The starting design was an antibody Fv set against a bacterial AsnC/Lrp ligand-binding domain protein, where it lay across a helix and the neighbouring strand.

Target sequence: MATLPDKKQDFQWGVWVWIKWKPGAPEGAWNHWKSLSEVKQAWSTSGQWDCALWVDVQDPEAVEQFVWKEIRSNSWVEKTDTNWAKKWW

Starting design: VH: QVQLQQSGTELMRPGASVKISCKAFGYTFTKYGINWMKQRPGQGLDWIGYINVDREYETNNRKFKGKATLTVDRSSSTAYMELSSLTSEDSAVYYCAREYYKYFALDYWGQGTLVTVSA VL: DIVLTQSPTYLAVSLGQRATISCRASESLLNDGYIYMHWYQQKPGQPPKLLIYRVSKLNSGIPARFSGSGSRTDFTLTINPVETDDVATYYCQQMTYMPITFGSGTKLEIK

Every structure and every effect on binding described here came from a computational prediction of the interface, and none was measured. Residues are numbered sequentially along each chain, without an antibody numbering scheme.

On the heavy-chain side, CDR-H2 met target H32, E38, E70 and S73, while CDR-H3 rested on the helix at Q65, W68 and K69. On the light-chain side, CDR-L1 reached from that helix to the target strand at K79 to T82, R54 of CDR-L2 formed a salt bridge with target E64, and CDR-L3 lay around target R72 and S73. This design was the first parent, the running best against which a variant was judged.

The first variant changed Y to F at light-chain position 34, where the tyrosine in CDR-L1 had leaned on target E64. When phenylalanine was put into the binder, predicted affinity for the target fell. No reliable pose emerged to show why. Since only a hydroxyl was removed, that polar group may have suited the acidic neighbour, though it had made no evident hydrogen bond to the target.

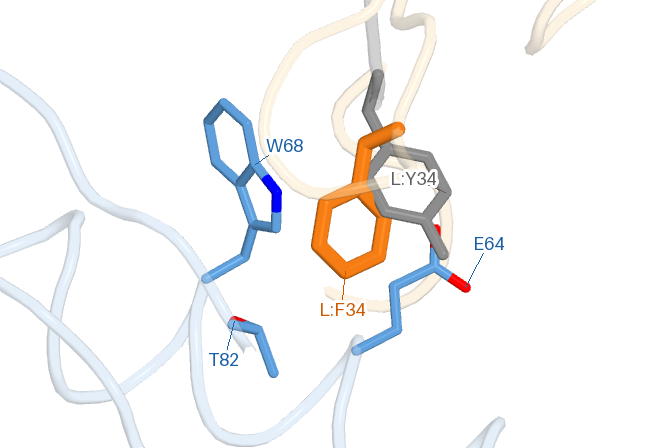
Y to F at light-chain position 34, with the old side chain in gray, the new one in orange, and target E64, W68 and T82 in blue. Only one of the repeated predictions is pictured each time, with dashes for its possible hydrogen bonds; the text counts only contacts that most of the models share.

Next came D to Y at light-chain position 32. The aspartate had lain along the target strand, hydrogen bonding to T80 and T82 despite the like charge of nearby D81. Once the binder took on tyrosine, its modelled engagement was severely impaired, and its placement became uncertain. A bulky ring probably could not reproduce the close polar contacts of a short carboxylate.

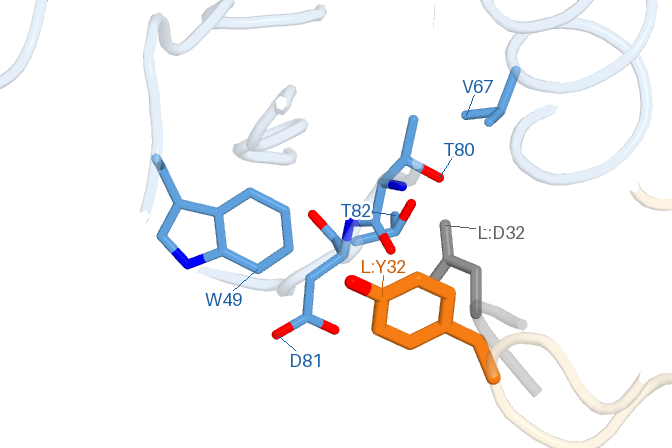
D to Y at light-chain position 32, overlaid on the parent's pose near target T80, D81 and T82.

In CDR-H2, a variant changed R to P at heavy-chain position 55. The arginine had formed salt bridges with target E38 and E70 and rested against H32 and L36. Given proline, the binder was predicted to bind far worse. Its contacts could not be assigned with confidence, but proline lacks both the charge and the reach for those bridges, and it may also have distorted the loop.

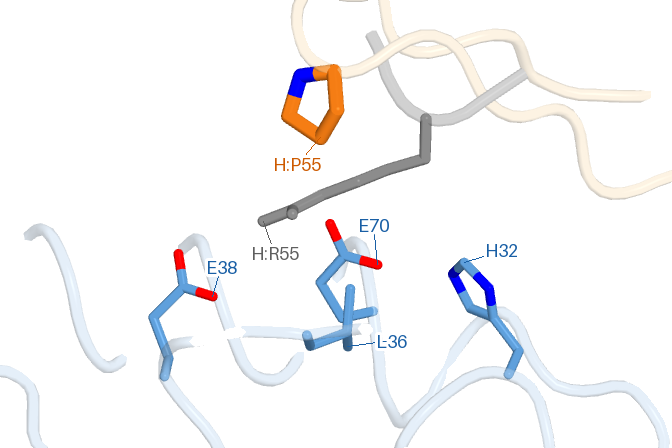
R to P at heavy-chain position 55, with target H32, L36, E38 and E70.

The change of Y to F at light-chain position 97 involved a CDR-L3 ring that touched target E78. Our calculations indicated that it was roughly neutral toward complex formation. Phenylalanine kept the E78 contact, suggesting that the hydroxyl mattered little here. Elsewhere, contacts were gained at target W68 and E64 and lost at K69 and S75. The change was not carried forward.

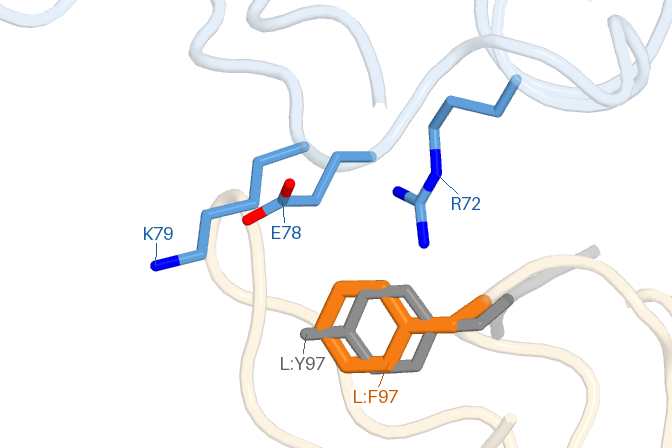
Y to F at light-chain position 97, beside target R72, E78 and K79.

One residue along, a variant changed M to Q at light-chain position 98. The methionine had nestled against target S73 and S75, with its backbone hydrogen bonded to K22. Predicted binding after the change was much weaker, and no dependable pose was found. The two side chains are similar in length, so the cost plausibly came from placing a polar amide where a hydrophobic group had fitted.

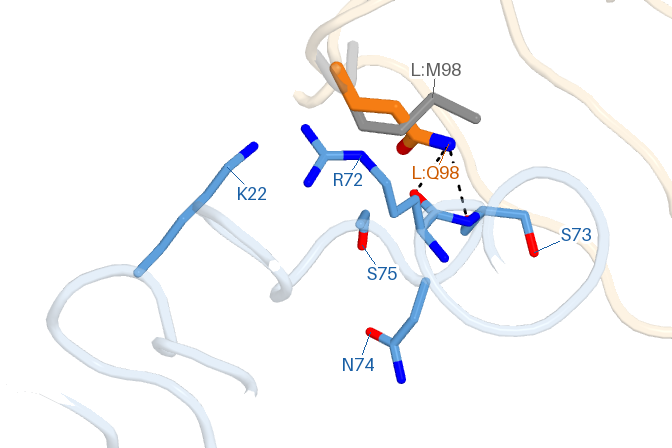
M to Q at light-chain position 98, near target K22, S73 and S75.

Another variant changed D to E at light-chain position 32, the aspartate that hydrogen bonded to target T80 and T82. With glutamate in the binder, computed affinity fell sharply, leaving the bound geometry unresolved. The charge was unchanged and the side chain only one methylene longer. Together with the tyrosine result, this suggested that the strand required a short residue with precisely placed oxygens.

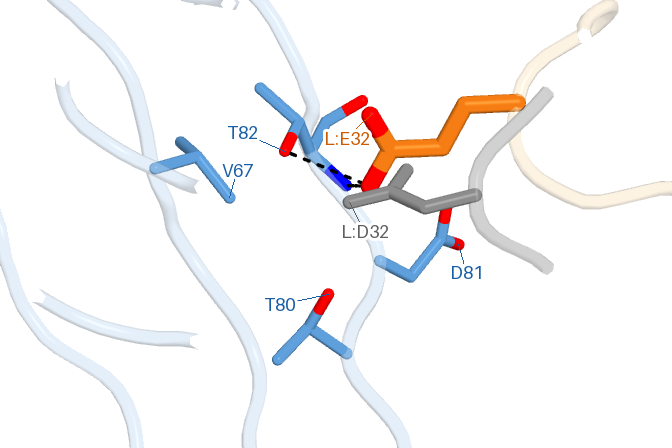
D to E at light-chain position 32, with target V67, T80, D81 and T82.

The next change was T to H at heavy-chain position 59, where threonine had hydrogen bonded to the backbone of target S73 and touched S75. When the binder took on histidine, its engagement was predicted to be impaired. There was no trustworthy structure to inspect, but the larger ring probably could not offer a hydrogen bond from the same place as the small hydroxyl.

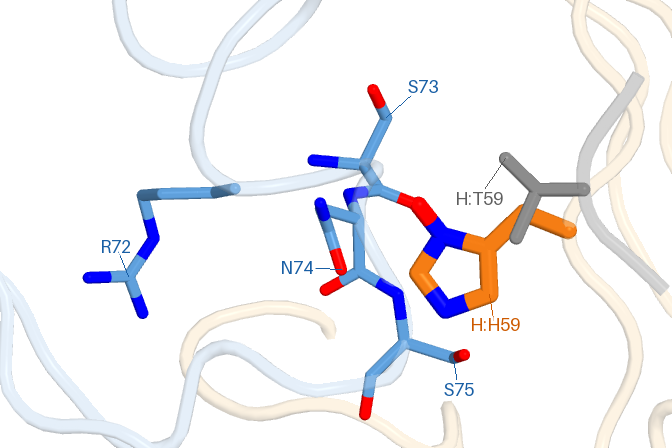
T to H at heavy-chain position 59, alongside target R72 to S75.

Nearby, a variant changed Y to S at heavy-chain position 57, whose ring had lain against target H32. Given serine, the binder was expected to bind far worse, and it could not be placed with confidence. Serine keeps a hydroxyl but has no ring, so lost aromatic packing on the histidine was the likely cause.

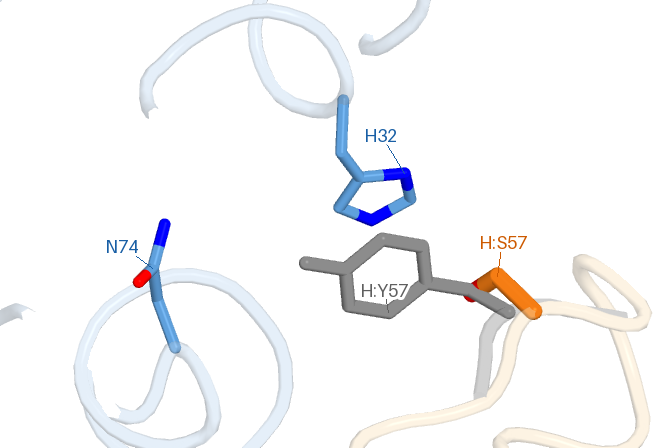
Y to S at heavy-chain position 57, overlaid on the parent's pose beside target H32 and N74.

The change of R to K at heavy-chain position 55 replaced the arginine that bridged target E38 and E70. Our calculations indicated that lysine disfavored complex formation, though less severely than proline had. The pose was again uncertain. Positive charge may have preserved part of the interaction, while spanning both carboxylates seemed to need arginine's broad guanidinium group.

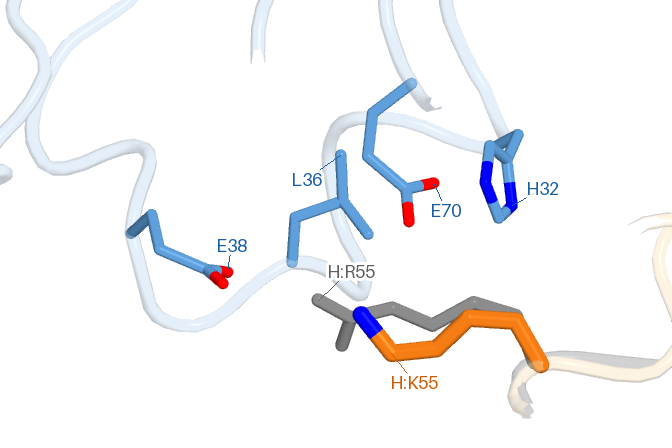
R to K at heavy-chain position 55, among target H32, L36, E38 and E70.

With the starting design still the parent, a variant changed N to D at light-chain position 31. The asparagine had hydrogen bonded to target R72 and the backbone of T80, and had touched K79. Predicted binding after the change was stronger. Aspartate kept the backbone bond and formed a salt bridge with R72, while light-chain D32 gained contact with target W68 and light-chain M98 left target S75. The benefit likely came from adding negative charge beside basic residues without altering shape. This variant became the parent.

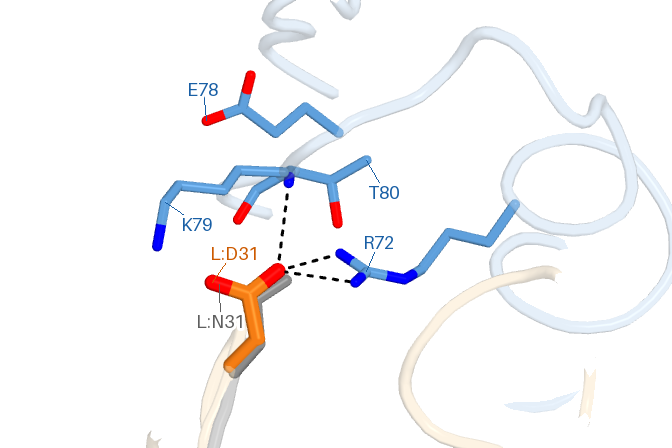
N to D at light-chain position 31, with target R72, K79 and T80.

The following variant changed D to W at light-chain position 31, where aspartate now paired with target R72 and bonded to the T80 backbone. When tryptophan went into the binder, predicted affinity dropped steeply, and no clear pose remained. The indole removed the charge and was probably too large for a site that had accommodated asparagine and aspartate. The parent kept its aspartate.

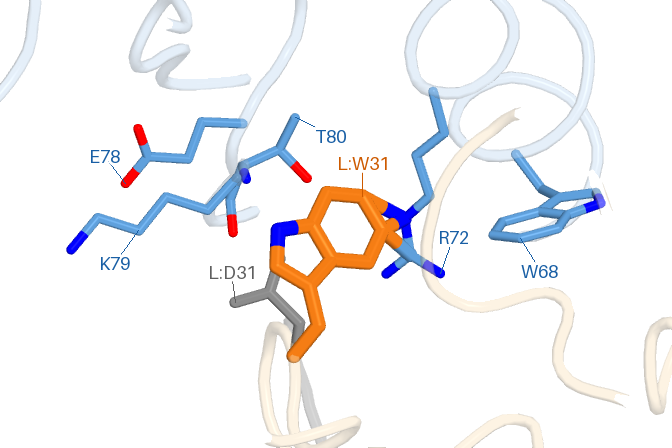
D to W at light-chain position 31, near target W68, R72, K79 and T80.

Then came D to E at heavy-chain position 54, a CDR-H2 residue that had made no consistent contact with the target. Once the binder took on glutamate, its modelled engagement was enhanced. The longer side chain formed a salt bridge with target K69, and heavy-chain Y101 shifted from target Q65 to K69. The glutamate also approached target E70, but reaching the lysine apparently outweighed that repulsion. The change joined light-chain D31 in the new parent.

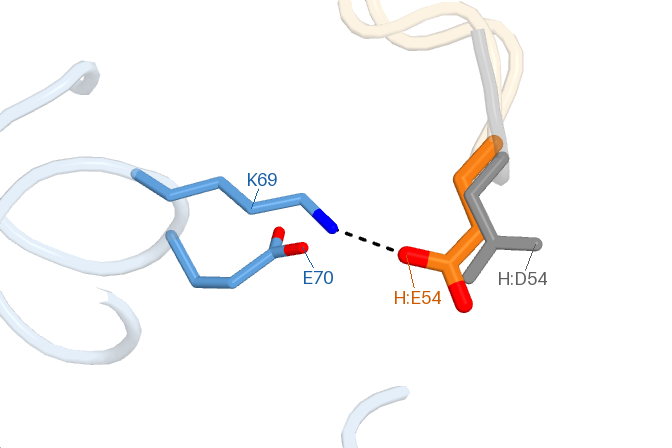
D to E at heavy-chain position 54, beside target K69 and E70.

On that parent, a variant changed Y to E at heavy-chain position 57, the ring resting on target H32. Given glutamate here, the binder was predicted to bind far worse. A hydrogen bond to H32 replaced the packing, and heavy-chain Y50 and T59 both lost their hold on target S73. As with serine, a polar group seemed a poor substitute for the ring, which may also have steadied its neighbours.

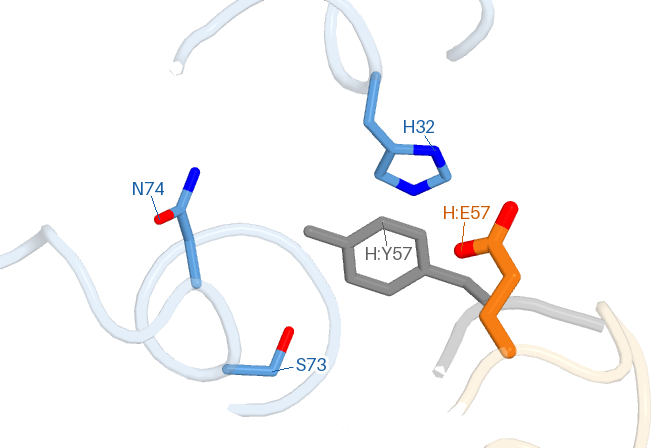
Y to E at heavy-chain position 57, with target H32, S73 and N74.

In CDR-L1, the next change was Y to F at light-chain position 36. The tyrosine had hydrogen bonded to target E64 and pressed against W68. Our calculations indicated that phenylalanine disfavored complex formation. The ring still met W68, but the bond to E64 was gone, which probably explained the loss, although some heavy-chain contacts also shifted. The tyrosine stayed.

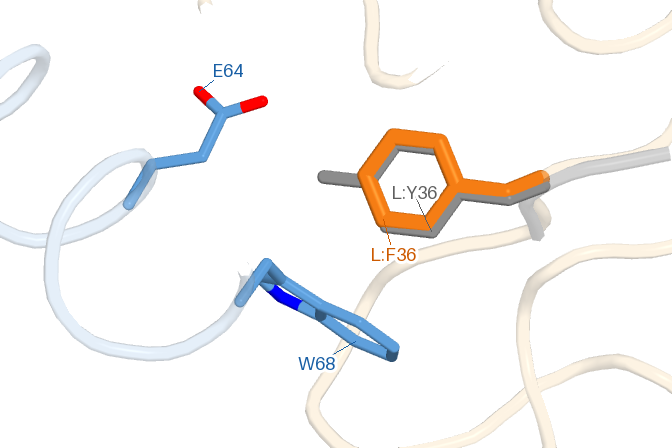
Y to F at light-chain position 36, next to target E64 and W68.

In CDR-H3, a variant changed F to I at heavy-chain position 104, where the parent's phenylalanine touched target W68 and K69. Computed binding after the change was stronger. Isoleucine itself met only W68, but heavy-chain Y50 and E99 now also reached that tryptophan, and Y50 hydrogen bonded to the backbone of target K69. Light-chain T96 lost its contact with target W68. The smaller, branched side chain may have let the heavy chain settle closer around the helix. This variant became the parent.

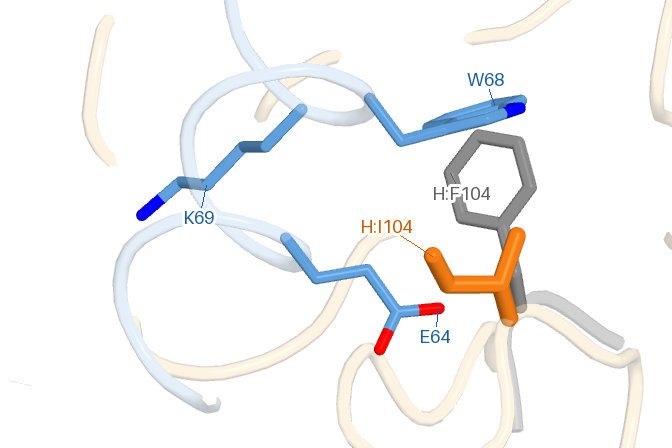
F to I at heavy-chain position 104, with target E64, W68 and K69.

The change of M to Q at light-chain position 98 was then made in this parent, where methionine touched target S73 and bonded through its backbone to K22. With glutamine in the binder, predicted affinity fell, though less than before. Glutamine kept the K22 bond and added one to the S73 backbone, yet heavy-chain Y50, E99 and Y101 all lost contact with target W68. The new polar contact apparently did not repay the looser packing elsewhere, and methionine was retained.

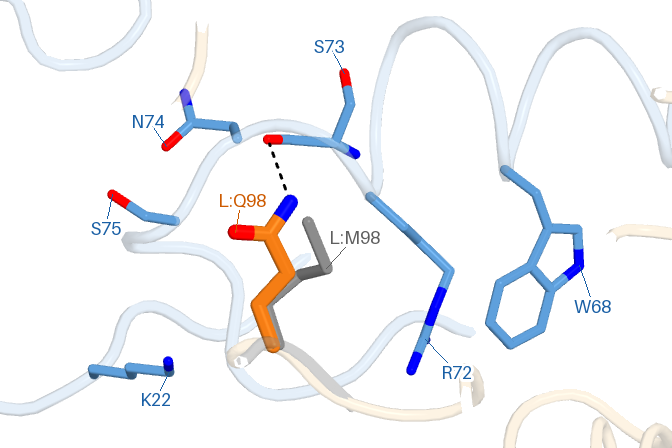
M to Q at light-chain position 98, with target K22, W68 and R72 to S75.

The best design overall carried N to D at light-chain position 31, D to E at heavy-chain position 54 and F to I at heavy-chain position 104. It was predicted to bind far better than the start, with a confidently modelled interface in which light-chain D31 bridged to both R72 and K79 of the target.

Final design: VH: QVQLQQSGTELMRPGASVKISCKAFGYTFTKYGINWMKQRPGQGLDWIGYINVEREYETNNRKFKGKATLTVDRSSSTAYMELSSLTSEDSAVYYCAREYYKYIALDYWGQGTLVTVSA VL: DIVLTQSPTYLAVSLGQRATISCRASESLLDDGYIYMHWYQQKPGQPPKLLIYRVSKLNSGIPARFSGSGSRTDFTLTINPVETDDVATYYCQQMTYMPITFGSGTKLEIK

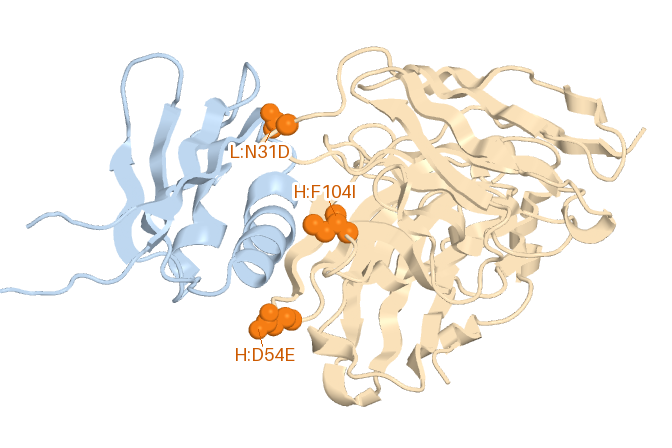
The whole final complex, with the target in pale blue, the binder in pale orange and the side chains that differ from the start as orange spheres.

Against this target, the predictions favored complementary charges delivered at the right length. They preferred aspartate at light-chain position 31 for target R72 and K79, glutamate at heavy-chain position 54 to reach target K69, and arginine at heavy-chain position 55 to span target E38 and E70. Close hydrogen bonds called for light-chain D32 on the target strand, light-chain Y36 at target E64 and heavy-chain T59 at the backbone of target S73.

For packing, they favored a compact hydrophobic residue at heavy-chain position 104 against target W68, an aromatic ring at heavy-chain position 57 against target H32, and methionine at light-chain position 98. They argued against enlarging light-chain positions 31 and 32 or heavy-chain position 59, removing the hydroxyls of light-chain Y34 and Y36, and trading a well-seated ring or hydrophobic side chain for a polar one, even when it offered a new hydrogen bond.